Reading an antibody interface on an XdhC Rossmann domain

The surface this antibody Fv covers is rich in lysine and arginine, with serines and a patch of isoleucine and proline among them. It belongs to an XdhC Rossmann domain-containing protein from unclassified Elusimicrobiota.

Target sequence: MDKKTFVVIVTRGHMLDKECLAAAMKTSAPYIGMIGSRSKVPSAYKFLNKKGLHPEKDKRVYAPIGLNTGGKSPGAIAVSVLAEILAVHHGRDGKHMRL

Starting design: VH: EVQLVESGGGLVQPGGSLRLSCAASGFTFSDFFMHWVRQAPGKGLEWVGAIDSSDGSTNYADSVKGRFTISADTSKNTAYLQMNSLRAEDTAVYYCARGDDYYYSDYLDYWGQGTLVTVSS VL: DIQMTQSPSSLSASVGDRVTITCRASQVIDSYLAWYQQKPGKAPKLLIYAADYLQSGVPSRFSGSGSGTDFTLTISSLQPEDFATYYCQQDYDDLMTFGQGTKVEIK

Structure prediction before any mutation:
Amino acid sequence: MDKKTFVVIVTRGHMLDKECLAAAMKTSAPYIGMIGSRSKVPSAYKFLNKKGLHPEKDKRVYAPIGLNTGGKSPGAIAVSVLAEILAVHHGRDGKHMRL
Amino acid sequence: EVQLVESGGGLVQPGGSLRLSCAASGFTFSDFFMHWVRQAPGKGLEWVGAIDSSDGSTNYADSVKGRFTISADTSKNTAYLQMNSLRAEDTAVYYCARGDDYYYSDYLDYWGQGTLVTVSS
Amino acid sequence: DIQMTQSPSSLSASVGDRVTITCRASQVIDSYLAWYQQKPGKAPKLLIYAADYLQSGVPSRFSGSGSGTDFTLTISSLQPEDFATYYCQQDYDDLMTFGQGTKVEIK
């Protein structure tokens, strides 16, 4: 994967998600997002830390994926993910446009 | 059909040890967290801890850290709760429960029947 | 620790009544809250997750609402089989915490 590749990890398998995150961290991808709950993300990080990987220190890693928009429907989640990806792609902070 | 069956409860003296088992069936064991939740007689629910069945990563309530250990054997689809240095206040029905998630949220969607642990002289 | 406080501790109501149980968190927990039903001598059963999502197989008379710190479980028309104790549970941090429970008795 190169600097134009955005990695999104959205599997239901706990081990598969961890393996995908480890693999993506070895690439030059500018964005690595992983879906996860407030229990799955810390668990994945503990596993990778034991293998010498530090996703919590990698600025490219966004887990749980997406902006905190408060939406819980599948469509609202997709919007939060795409908004985060766009903000990272354009070097923006995702803050309000409001004056 | 998801089923969880606890076993290993019984009477034990203070300072003693006991190991509980939670046999799981009807789902891919390594795809879920397994939780232990206890309920003292006439009291509410208290979370004890959890294990990620895929890799053995654990987390514990402060009240049991250092005394209780959660483990799992994926070849047997079984989670375990090893309880050491037991105290009278550990007397409870111990439930195992499957942890599932929806996006950011975690919840306990299937529970076993519970097994009683009594810590008494 | 995030403390979860339920109100009331117990209530009595007639079949057909609208019943409301509240749960308050000691800090903002967004929508990271579940509701469970427990009948005497039985394991708890999940009713609602993510504050307002109804678990499969749960009757539609049950609903959840709220976000932030204040949450509500509503039974729109109480049935005899709804006699139980109800618990809320936060999952905002990785240390699950339950409310103390609300006992619902049918008159």

All structures and outcomes here are model predictions, and none comes from an experiment. Numbering runs sequentially along each chain. Binder residues are marked VH or VL, and unmarked residues are the target's. Each candidate is made from, and compared with, the best design so far, called the parent.

1. Q: VH S54 contacts M15 and hydrogen-bonds to K18, while VH D101 touches S37 and forms a salt bridge with R12. What happens to binding with VH S54->Q and VH D101->Y? A: It probably deteriorates sharply. The model cannot place this candidate reliably. Losing an acid beside a basic surface may hurt, but the mutations cannot be judged separately.

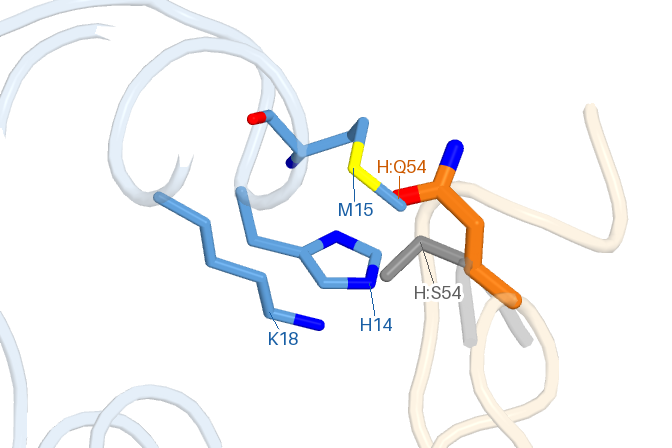
VH S54->Q near H14, M15 and K18, with the old side chain gray, the new one orange and target residues blue. These views use one predicted model apiece and draw its polar contacts as dashes; the text counts only contacts that most of the models share.

2. Q: Consider VL M96->F, at a CDR-L3 position with no stable target contact. Does it raise, lower or preserve binding? A: It is predicted to raise it, and this candidate becomes the parent. The ring rests against S39, while VH Y103 gains P74 and VH Y104 gains I77, though some other CDR-H3 contacts go. A rigid ring may help seat the neighbouring loop.

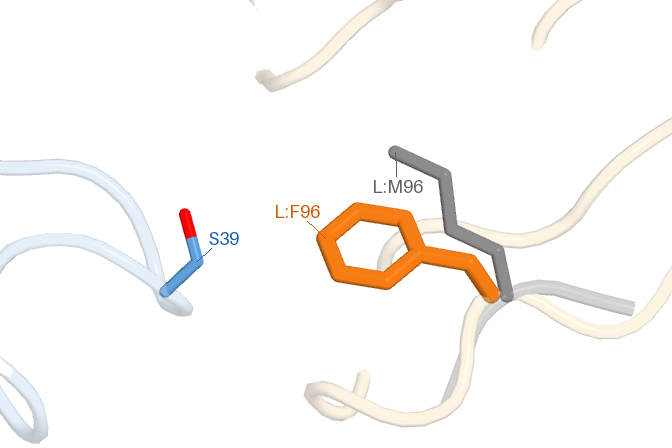
VL M96->F beside S39.

3. Q: VH F32, in CDR-H1, only grazes H14. Does VH F32->Q improve on the parent? A: No, predicted binding declines. Glutamine makes no lasting contact, and VH D31, VH F33 and VH D52 each lose an interaction with H14. The ring probably supports the residues around it.

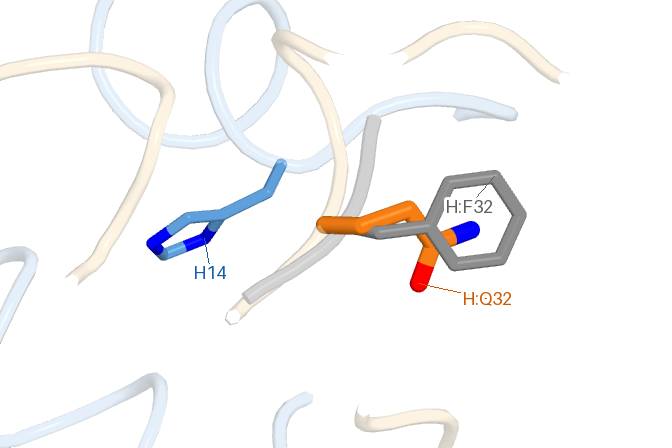
VH F32->Q near H14.

4. Q: In CDR-H2, VH S54 hydrogen-bonds to K18 and the VH T58 backbone to K46. Is binding better after VH S54->L and VH T58->L? A: No, it is modelled as worse. VH L54 still touches M15 and VH L58 brushes S39, but both hydrogen bonds vanish. Leucine seems a poor trade for polar residues near these lysines.

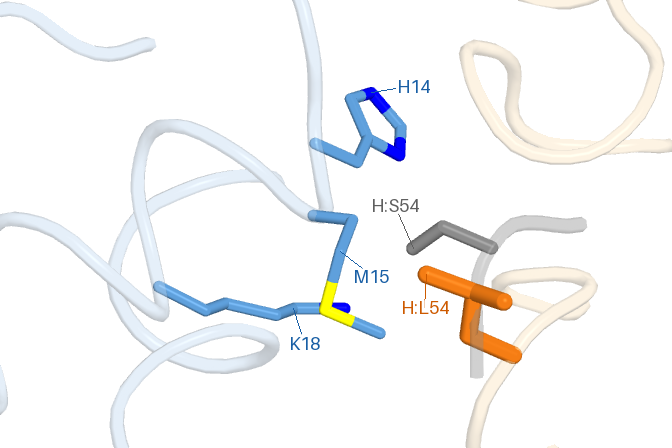
VH S54->L near H14, M15 and K18.

5. Q: VH Y104 lies against I35, P64 and I77 and hydrogen-bonds to the I65 backbone, while VL D52 pairs with K72. What follows from VH Y104->T and VL D52->Y? A: Binding probably deteriorates. Threonine keeps P64 and bonds to R38 and K72 but leaves both isoleucines, and the VL salt bridge disappears. Either loss could be responsible.

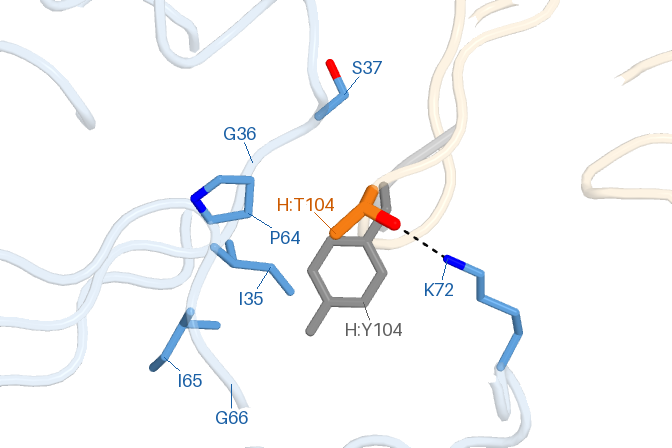
VH Y104->T with I35, P64, I65 and K72.

6. Q: Consider VH S57->D and VL D94->R. The serine skims S43 and K46, and the aspartate has no consistent partner. Does binding rise, fall or hold? A: It rises in the prediction, and both mutations carry forward. VH D57 hydrogen-bonds to S43 and forms a salt bridge with K46, while VL R94 lies along S39 and P42. Charge pairing and added packing may both contribute.

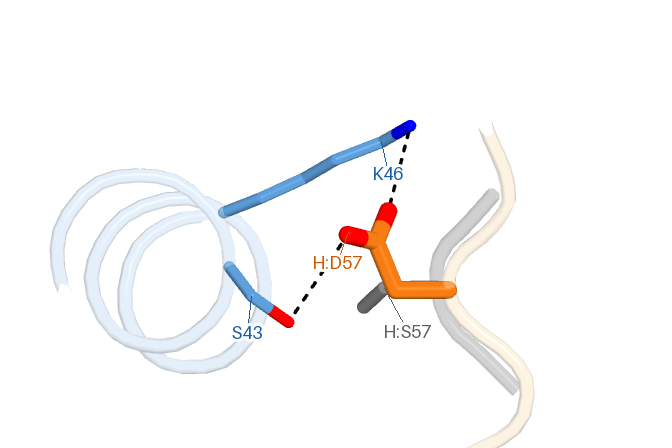
VH S57->D beside S43 and K46.

7. Q: VH F33 nestles among H14, S39, K40 and S43. Does VH F33->L improve binding? A: No, computed binding declines. Of those four partners, leucine retains only K40. A broad, flat ring appears necessary to span this site.

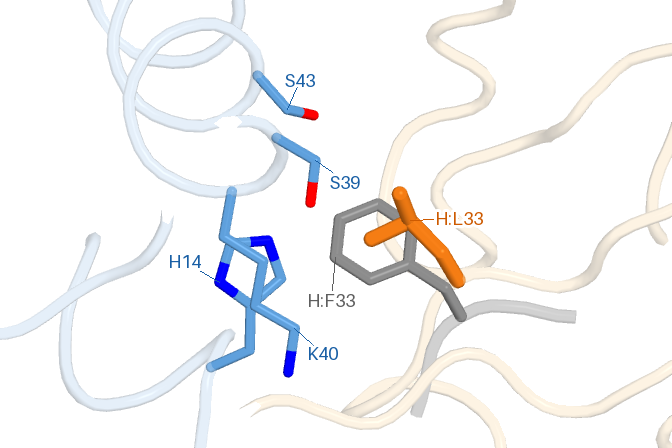
VH F33->L among H14, S39, K40 and S43.

8. Q: VL F96 now sits only lightly against S39. Is binding better after VL F96->Y? A: No, it is predicted to be worse. Tyrosine touches S39 just as faintly, and contacts elsewhere slip, including VH Y103 with P74. The extra hydroxyl may fit poorly, though the contacts do not show why.

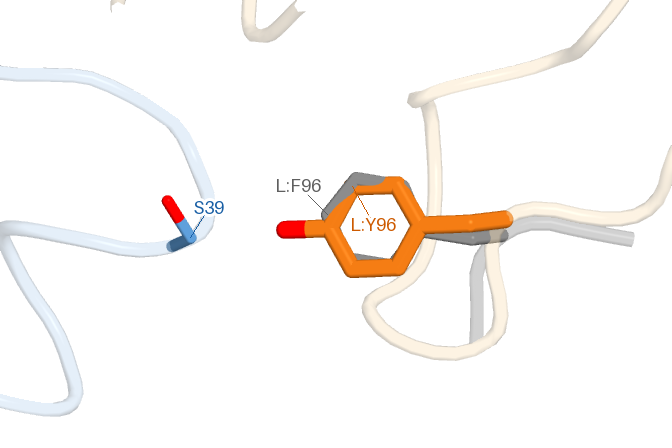
VL F96->Y beside S39.

9. Q: In CDR-H3, VH Y103 covers I35, P74 and I77, and VH S105 brushes S37. What happens with VH Y103->E and VH S105->N? A: Binding probably deteriorates greatly, and no reliable bound arrangement emerges. An acid against a nonpolar patch is a plausible cause, although the asparagine is not tested alone.

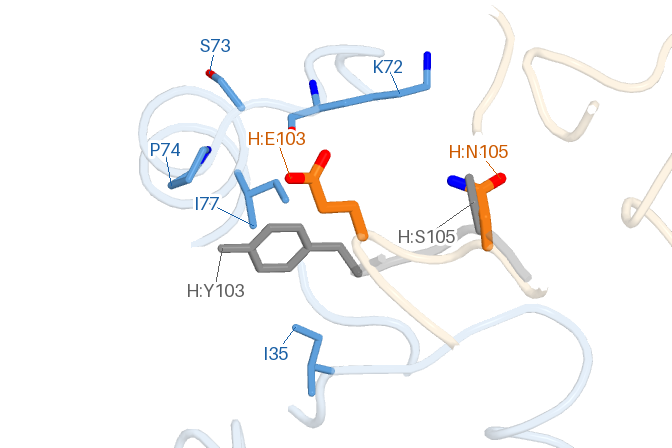
VH Y103->E and VH S105->N, with I35, K72, P74 and I77.

10. Q: Consider VH Y103->R, replacing the same ring on I35, P74 and I77. Does it raise, lower or preserve binding? A: It roughly preserves predicted binding, and the parent stays. Arginine loses I35 but keeps P74 and I77 and hydrogen-bonds to the K72 backbone. Its long hydrocarbon stem can apparently stand in for much of the ring.

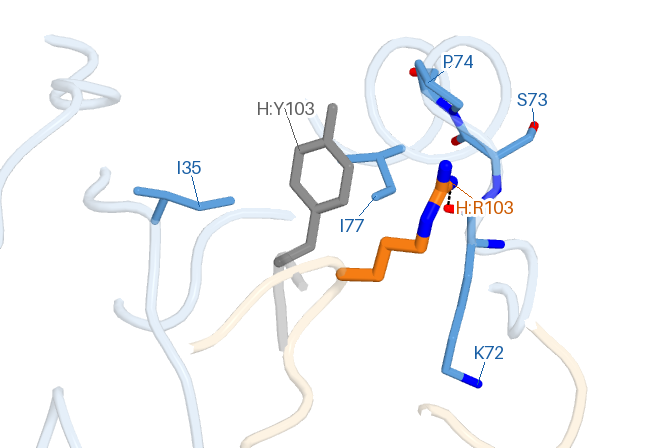
VH Y103->R with I35, K72, P74 and I77.

11. Q: VH F33 spans H14 to S43, VH D106 hydrogen-bonds to S37 and S39, and VL F96 grazes S39. Do VH F33->S, VH D106->E and VL F96->L together improve binding? A: No, modelled binding falls steeply. Serine scarcely reaches H14, glutamate bonds only to S39, and leucine has no stable contact. Three neighbouring sites thin out at once, so blame cannot be assigned.

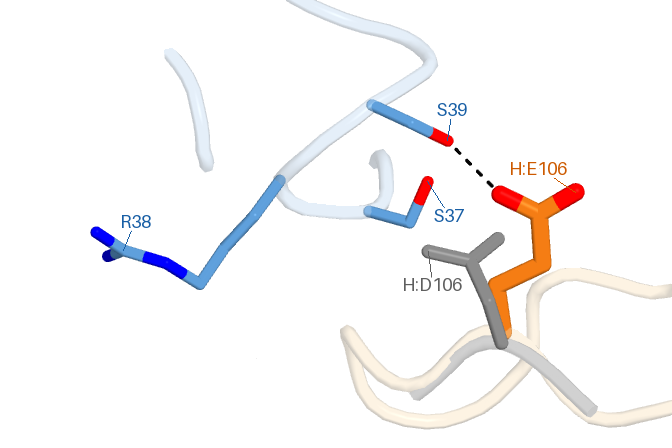
VH D106->E beside S37, R38 and S39.

12. Q: VL D91 just reaches R38, as VL F96 does S39. Is binding better after VL D91->L and VL F96->I? A: No, it is expected to be worse. Leucine skims R38 and S39, and isoleucine finds no partner. Removing either the ring or an acid near R38 could account for this.

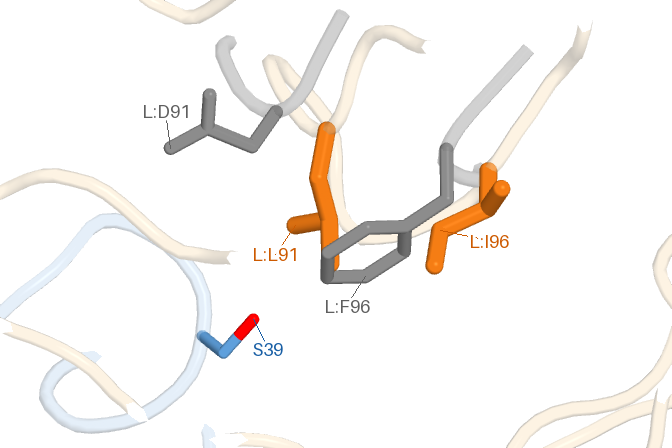
VL D91->L and VL F96->I near S39.

13. Q: The VH D31 backbone bonds to H14, VH S105 brushes S37, and VL A51 grazes K72. What happens with VH D31->S, VH S105->E and VL A51->H? A: Binding probably stays level, so none is kept. The backbone bond survives, glutamate pairs with K72, and histidine makes no steady contact. Losses elsewhere, including VL Y53 with S73, may offset the new salt bridge.

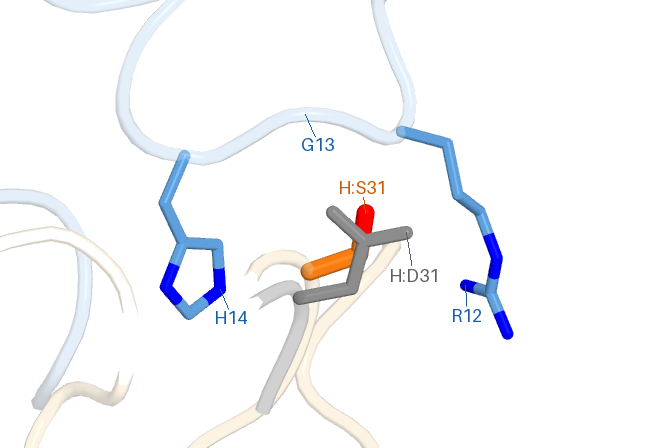
VH D31->S near R12, G13 and H14.

14. Q: Consider VL Y32->F and VL R94->D, where the tyrosine leans on R38 and the arginine on S39 and P42. Does binding rise, fall or hold? A: It is predicted to fall. Phenylalanine keeps R38, whereas aspartate loses both partners. That points toward the arginine mattering, though the missing hydroxyl could also count.

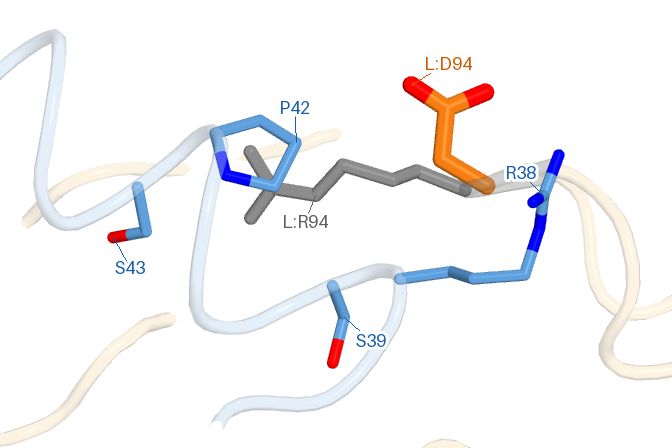
VL R94->D near R38, S39, P42 and S43.

15. Q: VL D30, in CDR-L1, makes slight contact with N68. Does VL D30->G improve on the parent? A: No, predicted binding is on a par, and the parent stays. Glycine has no stable target contact, which suggests this peripheral side chain contributes little.

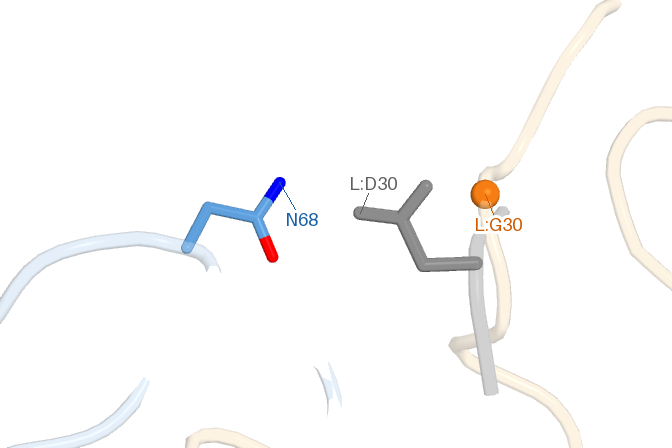
VL D30->G near N68.

16. Q: VH D31 has its backbone bond to H14, VH G99 has no regular partner, and VH S105 brushes S37. Is binding better after VH D31->E, VH G99->L and VH S105->Y? A: Yes, the model finds it better, and all three enter the parent. Glutamate touches G13 and bonds to the H14 and M15 backbone, leucine grazes S39, and tyrosine lies against K72. Longer side chains seem to reach more surface, but their shares are unresolved.

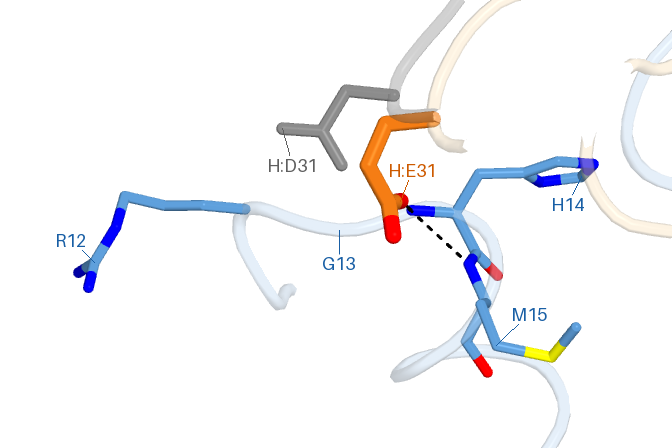
VH D31->E near G13, H14 and M15.

17. Q: VH Y105 rests on K72. What happens to binding with VH Y105->I? A: It probably deteriorates. Isoleucine loses K72 and merely skims S37, while other contacts hold. This isolates the tyrosine, whose ring likely suits the long lysine side chain.

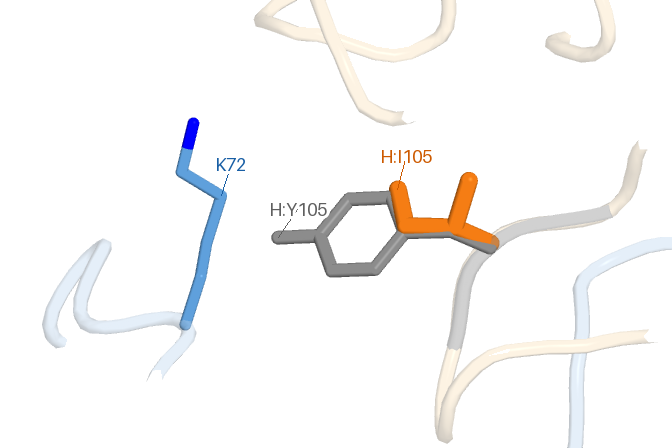
VH Y105->I beside K72.

18. Q: Consider VH Y104->R and VL D30->N. The tyrosine contacts I35, P64, I65 and I77, and the aspartate grazes N68. Does binding rise, fall or hold? A: Computed binding falls. Arginine keeps P64 and the I65 backbone bond but loses both I35 and I77, while asparagine still grazes N68. Since glycine is tolerated at VL 30, the lost ring is the likelier cause.

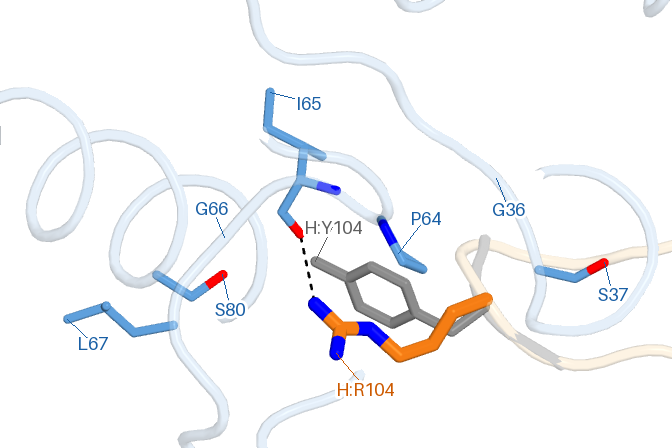
VH Y104->R with G36, P64, I65 and S80.

The best design is candidate 16, predicted with a confident interface to bind far better than the start. It carries VH D31->E, VH S57->D, VH G99->L, VH S105->Y, VL D94->R and VL M96->F.

Final design: VH: EVQLVESGGGLVQPGGSLRLSCAASGFTFSEFFMHWVRQAPGKGLEWVGAIDSSDGDTNYADSVKGRFTISADTSKNTAYLQMNSLRAEDTAVYYCARLDDYYYYDYLDYWGQGTLVTVSS VL: DIQMTQSPSSLSASVGDRVTITCRASQVIDSYLAWYQQKPGKAPKLLIYAADYLQSGVPSRFSGSGSGTDFTLTISSLQPEDFATYYCQQDYDRLFTFGQGTKVEIK

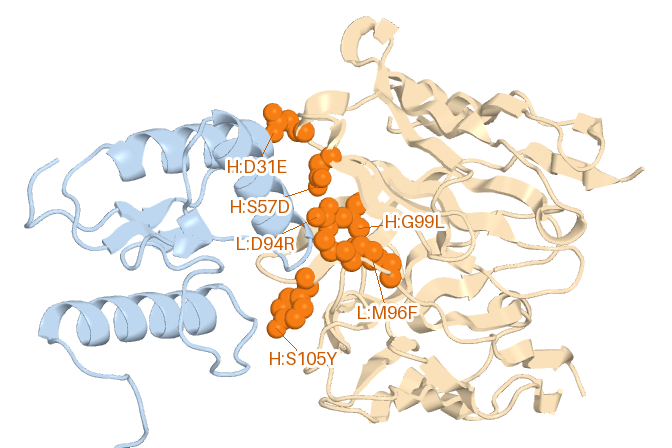
The final complex, with the target pale blue, the binder pale orange and side chains that differ from the start as orange spheres.

The predictions favor aromatic rings at the heart of this interface: VH F33 against H14, K40 and S43, VH Y104 on I35, P64 and I77, and VH Y105 on K72. VH 103 takes tyrosine or arginine over P74 and I77. Phenylalanine does best at VH 32 and VL 96, despite little direct contact.

Around the rings, the favored design meets lysines with acids: VH D52 and VH D55 at K18, VH D57 at K46, VH D101 at K40 and VL D52 at K72. VH S54 bonds to K18, VH D106 to S37 and S39, and VH E31 to the H14 and M15 backbone. Acid is not preferred everywhere, since VL 94 appears better served by arginine along S39 and P42.

The predictions argue against shrinking the central rings or adding a hydroxyl at VL 96. Less certainly, because these mutations come in combination, they discourage an acid on the isoleucine patch and nonpolar replacements for residues that pair with the target's charges.